# Tuning a nanobody against Rpo5

The target is DNA-directed RNA polymerase subunit Rpo5, and the binder is a nanobody (VHH). All structures and outcomes here are computed, not measured: each effect reflects how a structure prediction rates the interface.

Target sequence: MKVIASIDILRHELVPRFRILTEEEKKQVLERFNTTEKKLPRILADDPAVKVLKAKHGDLLEINRNSRIAGESVYYRIVV

Starting design: QVQLQESGGGLVQAGGSLRLSCAASGRTSGLDIMGWFRQAPGKEREFVTAINWNLGNTNYADSVKGRFTISRDNAKNTAYLQMNSLKPEDTAVYYCAGEADFEGTGYDTELYWGQGTQVTVSS

Backbone model:
Amino acid sequence: MKVIASIDILRHELVPRFRILTEEEKKQVLERFNTTEKKLPRILADDPAVKVLKAKHGDLLEINRNSRIAGESVYYRIVV
Amino acid sequence: QVQLQESGGGLVQAGGSLRLSCAASGRTSGLDIMGWFRQAPGKEREFVTAINWNLGNTNYADSVKGRFTISRDNAKNTAYLQMNSLKPEDTAVYYCAGEADFEGTGYDTELYWGQGTQVTVSS
């Protein structure tokens, strides 16, 4: 029962919110985390969310989702 | 597909310190988040802390803020929980948790739990 109810709630909350970062925002994220595009986790251009956003190869996506461990969390993915 | 193994639990006096480890094995390339939960007898499992595996940012329950520190060593696929200024109220089984996103979409993630390690804080 709890597992079923938790899954139903999480389905509603598991729709991640994607945003394509501007070039300036992308630069700021890479600098803030002292990282490069090559080191970031990837998302494929064929992903349904990428297609809906009309994101292109090389775009950096900001993903807001509700983690079952950490709660509301921000993630970044590079489109490939 | 991911296995988590805790270690470092034990008996300690109030005011003391312990360091827990959580070693991840298996398909660890998909790990996004590692964290710690705890469960005291007769209580529900509660959140303690979490770390973003790739970015390193952390988040803490109010009850442990300033006393506990989570960290990770990505080369060893291991998360650590440094517990200082321990109180009897910290007595619990501590569980490591991991959340993995193997497809990279954020849409369908997998949640993994360790077996737990007992921490007992005597007064």
């Amino acid at each position: 029962m709890k597992v079923i109810a938790s899954i139903d709630i999480l389905r509603h909350e598991l729709v991640p919110r994607f945003r394509i970062l501007t070039e300036e925002e992308k630069k700021q994220v890479l600098e803030r985390f002292n990282t490069t595009e090559k080191k970031l986790p990837r998302i494929l251009a064929d992903d349904p969310a990428v297609k809906v956003l009309k994101a292109k190869h090389g775009d950096l996506l900001e993903i807001n989702r509700n983690s079952r461990i950490a709660g509301e969390s921000v993630y970044y993915r590079i489109v490939v | 597909q991911v296995q988590l193994q805790e270690s470092g639990g034990g008996l300690v006096q109030a005011g003391g310190s312990l360091r827990l480890s959580c070693a991840a094995s298996g398909r660890t390339s998909g790990l996004d988040i590692m964290g710690w939960f705890r469960q005291a007898p007769g209580k529900e499992r509660e959140f303690v802390t979490a770390i973003n595996w790739n970015l390193g940012n952390t988040n803490y329950a109010d009850s442990v803020k300033g006393r506990f520190t989570i960290s990770r060593d990505n080369a060893k696929n291991t998360a650590y929980l440094q517990m200082n200024s321990l109180k009897p109220e910290d007595t619990a089984v501590y569980y490591c948790a991991g959340e993995a996103d193997f497809e990279g979409t954020g849409y369908d993630t997998e949640l993994y739990w360790g077996q737990g390690t007992q921490v007992t804080v005597s007064s």

Residues are numbered sequentially along each chain, without an antibody numbering scheme.

The starting design gathers I33, F37, F47, A97 and L111 around I69, which sits in a target loop. Binder D32 and D101 form salt bridges with target R65 and R77, and binder E99 pairs with target R68. Elsewhere, binder L55 rests against target F33 and Y76, and binder Y107 against target P16.

Each step is compared with the reference, the best design so far.

## Step 1: Y to R at position 107

With this substitution, predicted binding stays about level, and the reference is unchanged. In CDR3, both tyrosine and arginine lie against target P16. Arginine's long hydrocarbon stem can apparently stand in for the ring.

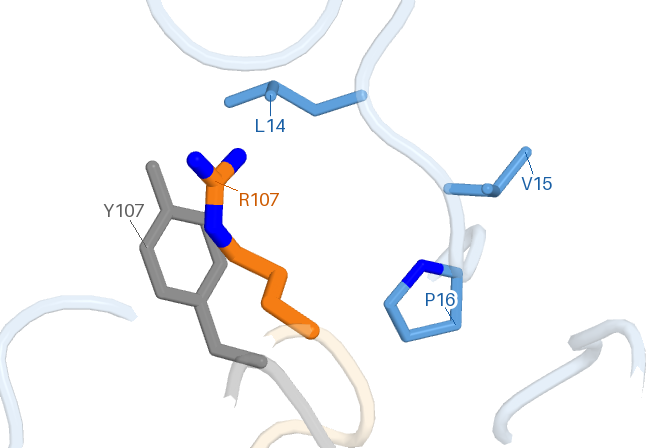
Y to R at position 107, with the old side chain gray, the new one orange, and target L14, V15 and P16 blue. Throughout, dashed lines are the polar contacts of just the one model drawn; only those that persist from model to model count as bonds in the text.

## Step 2: N to Y at position 52

Judged against the reference, this variant's modelled hold on the target is looser, so asparagine stays. N52, in CDR2, only grazes target V74 and Y75. A bulky ring may not fit beside that strand, but the variant cannot be placed reliably, leaving the cause uncertain.

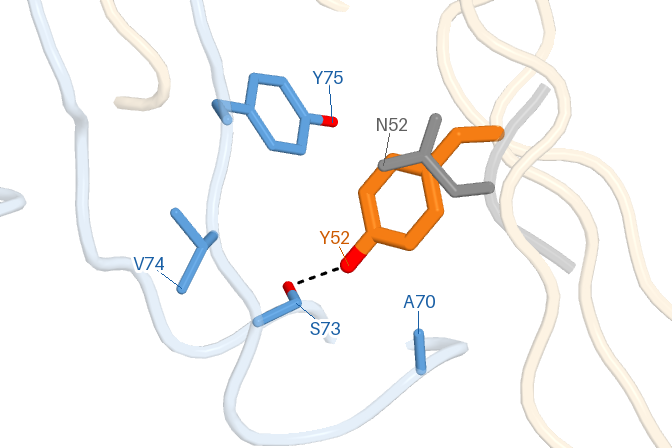
N to Y at position 52, with target S73, V74 and Y75.

## Step 3: T to S at position 109

If this substitution is made, binding is expected to be far better, and the variant becomes the reference. This CDR3 residue keeps its backbone hydrogen bond to target R68, while its side-chain hydrogen bond switches from R68 to target R65.

Binder E99 gains a hydrogen bond to target Y75 but loses its salt bridge with target R68, and binder D101 loses its bridge with target R65. Removing threonine's methyl group may let the loop settle more comfortably, even at the cost of some charge pairs.

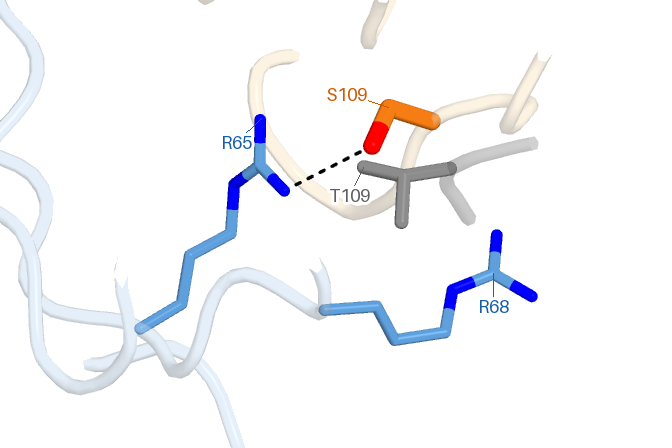
T to S at position 109, with target R65 and R68.

## Step 4: I to N at position 33 and S to T at position 109

With both substitutions present, computed binding appears greatly diminished, and neither is kept. In the reference, I33 of CDR1 touches target I69, A70 and Y75, and binder S109 bonds to target R65 and R68. The variant has no dependable pose. Restoring threonine undoes the previous gain and could account for the loss, so asparagine's own effect is unknown.

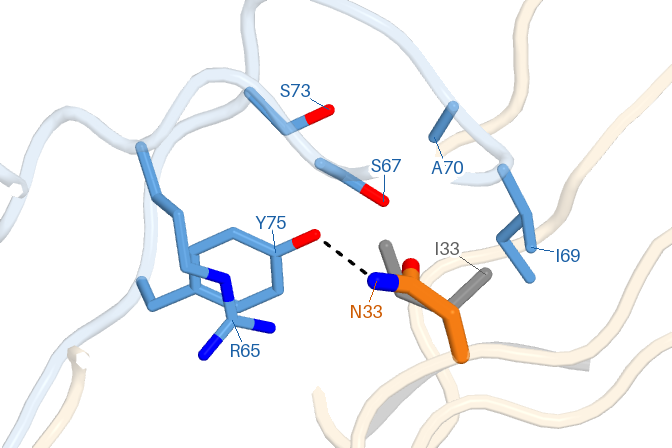
I to N at position 33, with target I69, A70 and Y75.

## Step 5: Y to A at position 107

Given alanine here, predicted binding drops sharply, so tyrosine remains. The contact with target P16 disappears, and alanine finds no lasting partner. Binder E99 and S109 also shift from target R65 toward R68. A long side chain at position 107 probably supplies packing and helps position the rest of CDR3.

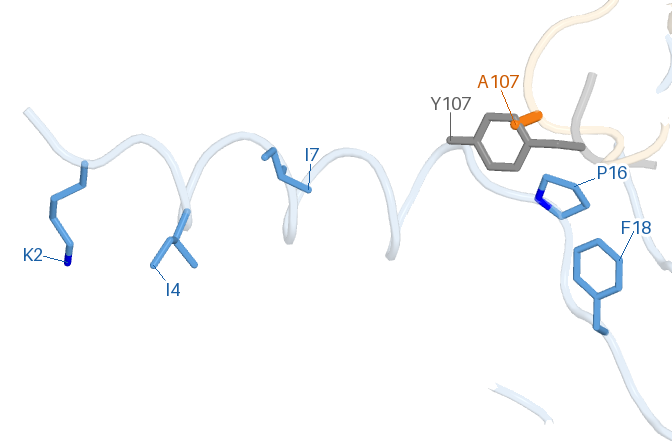
Y to A at position 107, with target I7, P16 and F18.

## Step 6: E to D at position 99 and S to D at position 109

Compared with the reference, this variant's predicted hold is far looser, and both substitutions are discarded. Binder D99 keeps its links to target R65, S67 and I69, but loses glutamate's hydrogen bond to target Y75 and its packing against S67. Binder D109 makes new salt bridges with target R65 and R68.

Extra salt bridges thus guarantee nothing. Shorter reach at position 99 or crowding of negative charges may be responsible, but the two substitutions cannot be separated.

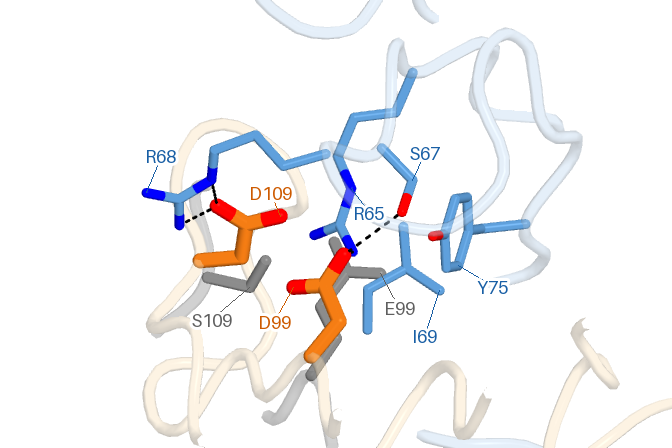
E to D at position 99 and S to D at position 109, with target R65, S67, R68 and Y75.

## Step 7: Y to L at position 107

If leucine is introduced, binding is expected to be poorer, and the reference stands. Leucine meets target L14 instead of P16, while binder E99 gives up target R65 and Y75 for R68. Hydrophobic character alone seems insufficient to replace tyrosine.

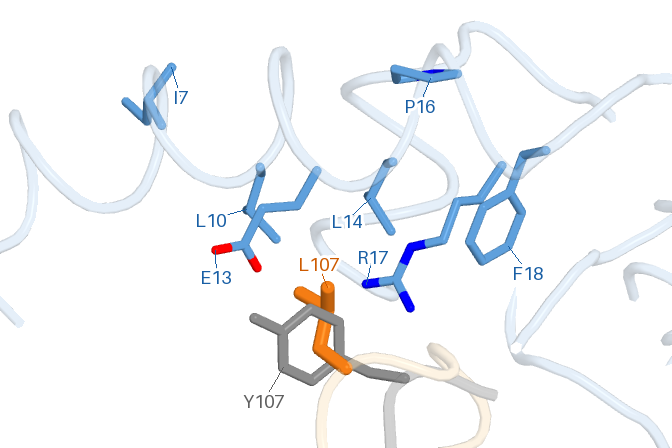
Y to L at position 107, with target L14, P16 and F18.

## Step 8: I to R at position 33

In the presence of arginine, modelled binding appears much diminished, so the substitution is dropped. Arginine touches target I69, A70 and Y75, just as isoleucine does, so its contacts do not explain the loss. Charge may: this places a positive group near a target surface bearing R65, R68 and R77.

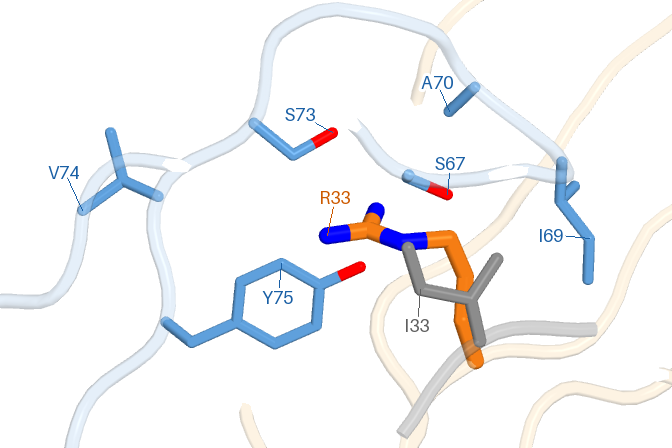
I to R at position 33, with target I69, A70 and Y75.

## Step 9: A to V at position 50

Predicted binding falls steeply with valine, and alanine is retained. A50, in CDR2, sits against target A70, and valine reaches target I69 as well. However, binder N57 leaves target F33, and binder E99 loses target R65 and Y75. The branched side chain may act as a wedge, gaining local contact while displacing other parts of the interface.

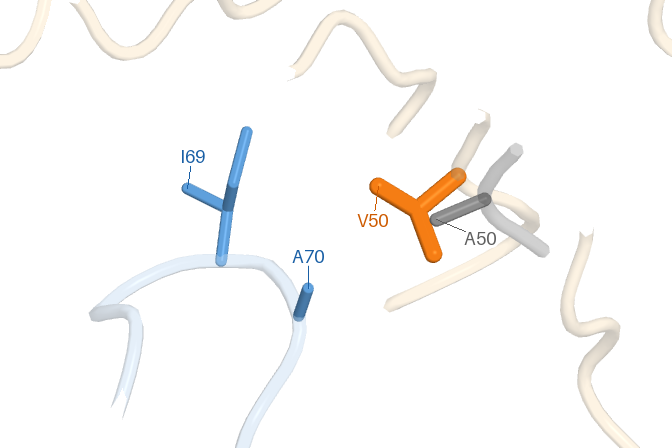
A to V at position 50, with target I69 and A70.

## Step 10: Y to F at position 107

Relative to the reference, this variant's computed hold is looser, and it is set aside. Phenylalanine still covers target P16 and adds target L10. Binder E99 and S109 lose their bonds to target R65, although binder D101 gains one. Since only a hydroxyl is removed, a polar tip seems useful here, though tyrosine shows no hydrogen bond to the target that would explain it.

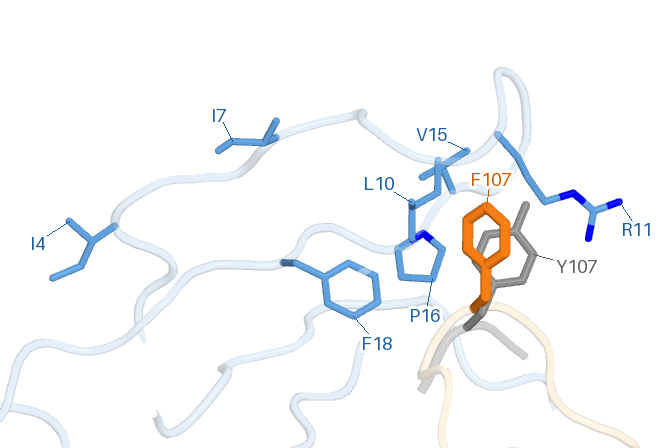
Y to F at position 107, with target L10, P16 and F18.

## Step 11: A to I at position 50 and T to L at position 105

If both are made, binding is predicted to be far poorer, so neither carries forward. Binder I50 touches target I69 as well as A70. In CDR3, T105 only brushes target F18, I43 and D47, whereas leucine settles against target A49.

Binder A97 loses target I69, and binder E99 again loses target R65 and Y75. The resemblance to step 9 suggests crowding at position 50, though leucine's share is unknown.

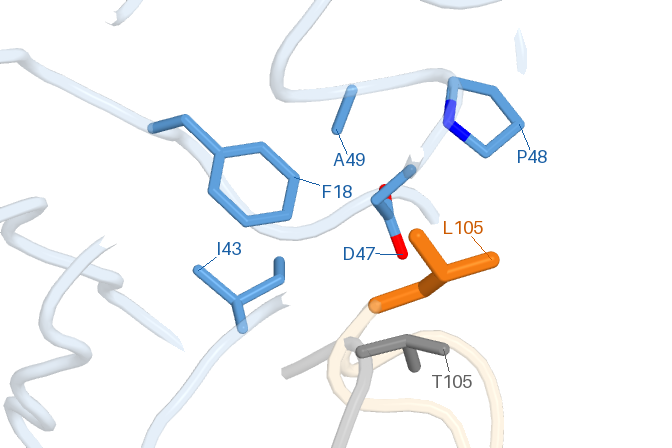
T to L at position 105, with target F18, I43, D47 and A49.

## Step 12: G to F at position 35 and E to L at position 99

With this pair, modelled binding appears severely diminished, and the reference is unchanged. G35, in CDR1, lies just within reach of target I69, while binder E99 bonds to target R65, S67 and Y75. No trustworthy pose emerges for the variant. Leucine cannot make those polar bonds, and phenylalanine may fill space that target I69 needs; either could contribute.

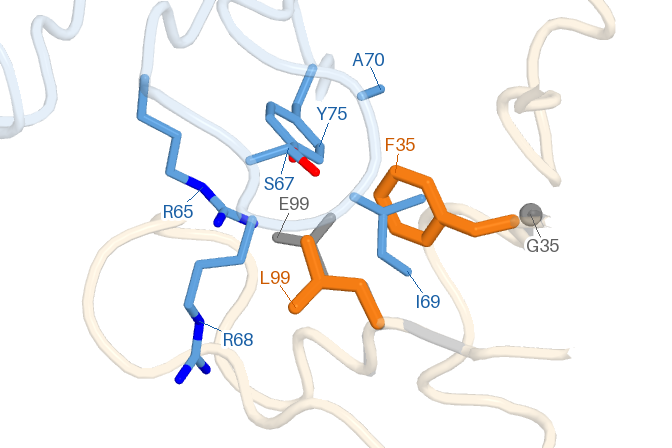
G to F at position 35 and E to L at position 99, laid onto the reference pose, with target R65, S67, I69 and Y75.

## Step 13: I to E at position 33

Given glutamate here, predicted binding rises, and this variant becomes the reference. E33 preserves the packing against target I69 and A70 and now hydrogen-bonds to target Y75, which binder E99 releases. CDR3 adjusts too, gaining backbone-mediated bonds to target R68 and R77 while losing hydrogen bonds to target R65.

Glutamate plausibly offers both a stem for packing and a charge suited to this basic surface, consistent with arginine's poor showing at the same position.

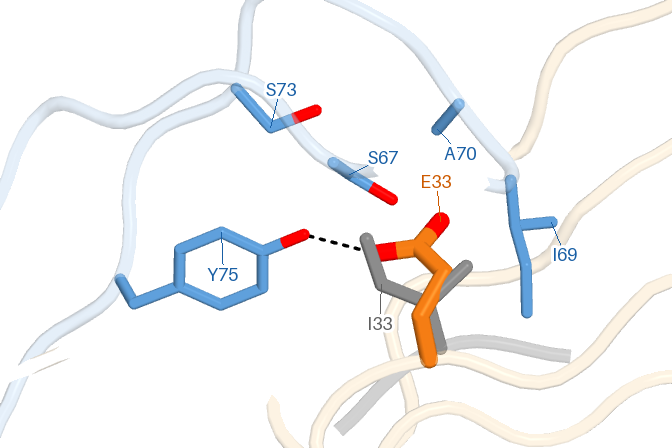
I to E at position 33, with target I69, A70 and Y75.

## Step 14: D to E at position 32 and Y to R at position 107

Judged against the reference, this variant's predicted hold is firmer, and both substitutions carry forward. In CDR1, E32 keeps aspartate's salt bridges with target R65 and R77 and its contact with target Y75. Binder R107 stays on target P16, exchanges target V15 for F18, and forms a salt bridge with target D47.

That bridge is a tempting explanation, but arginine alone makes no such bridge and brings no gain in step 1. The benefit may come from E32, from R107 in its altered surroundings, or from both.

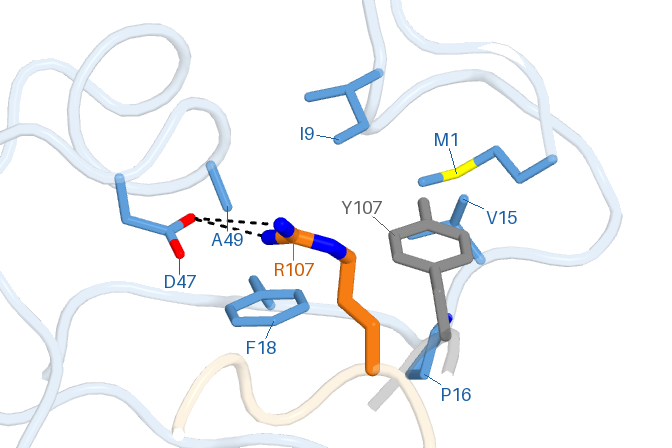
Y to R at position 107, with target P16, F18 and D47.

## Step 15: L to A at position 55

If this side chain is shortened, binding is expected to be far poorer, so leucine stays. L55, in CDR2, nestles against target F33 and Y76, and the alanine variant has no reliable placement. A methyl group is probably too small to cover this aromatic patch.

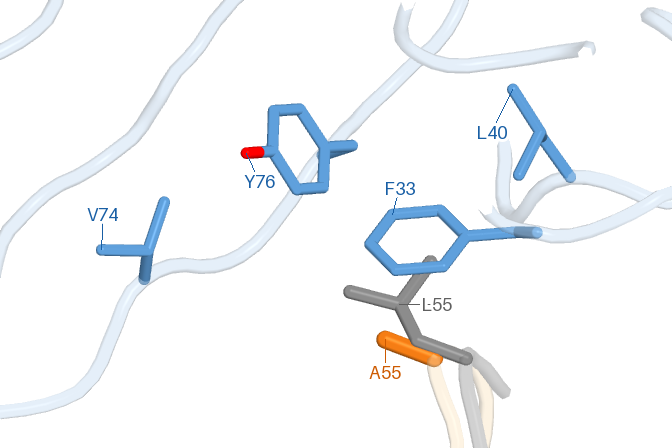
L to A at position 55, with target F33, L40, V74 and Y76.

## Step 16: E to W at position 110

In the presence of tryptophan, computed binding appears strongly diminished, and glutamate is kept. E110, in CDR3, only skims target R68, and tryptophan makes no consistent target contact. Direct contacts do not explain so large an effect; lost long-range charge attraction or an altered loop shape might.

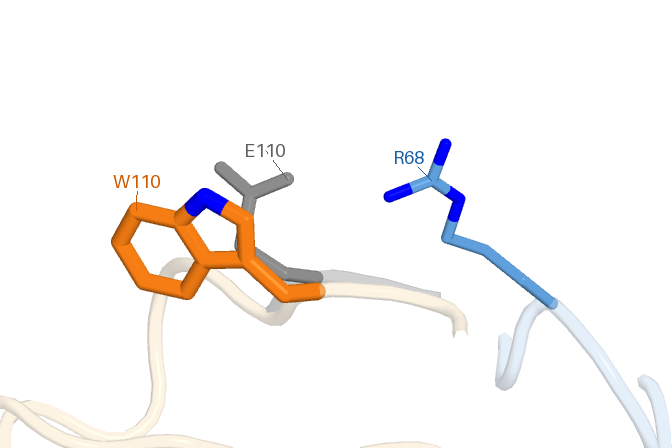
E to W at position 110, with target R68.

## The resulting design

The best design is the one from step 14. It carries D to E at position 32, I to E at position 33, Y to R at position 107 and T to S at position 109. Its predicted binding is far better than the starting design's, and its interface is modelled with confidence.

Final sequence: QVQLQESGGGLVQAGGSLRLSCAASGRTSGLEEMGWFRQAPGKEREFVTAINWNLGNTNYADSVKGRFTISRDNAKNTAYLQMNSLKPEDTAVYYCAGEADFEGTGRDSELYWGQGTQVTVSS

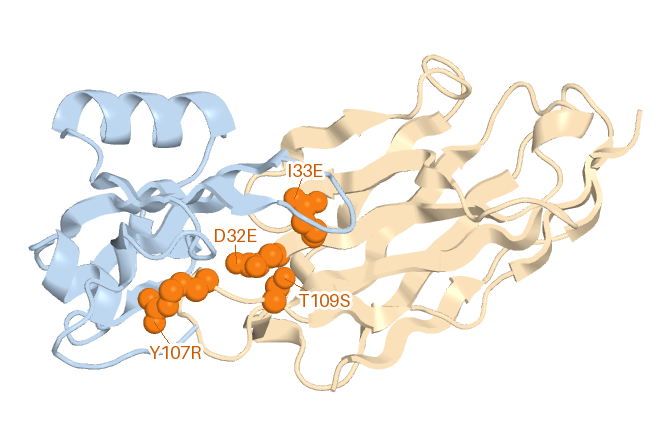
The whole final complex, with the target pale blue, the binder pale orange, and side chains that differ from the start as orange spheres.

## What this target wants from a binder

The predictions favor acidic side chains facing the target's basic surface. Binder E32 and D101 supply salt bridges, E33 bonds to target Y75, and E99 engages target S67, R68 and I69.

They also favor a close hydrophobic fit: binder F37, A97 and L111 around target I69, a small alanine at position 50 against target A70, and leucine at position 55 on target F33 and Y76. Binder position 107 does best with a long, polar-tipped side chain lying on target P16. Serine is preferred over threonine at position 109, perhaps for loop shape, since it has no steady target contact in the final model.

The predictions disfavor arginine at binder position 33, added bulk at 50 or 52, trimming 55 or 107 to alanine, purely hydrophobic residues at 107, and tryptophan at 110. Replacing E99 also looks risky, although it is only changed alongside other substitutions.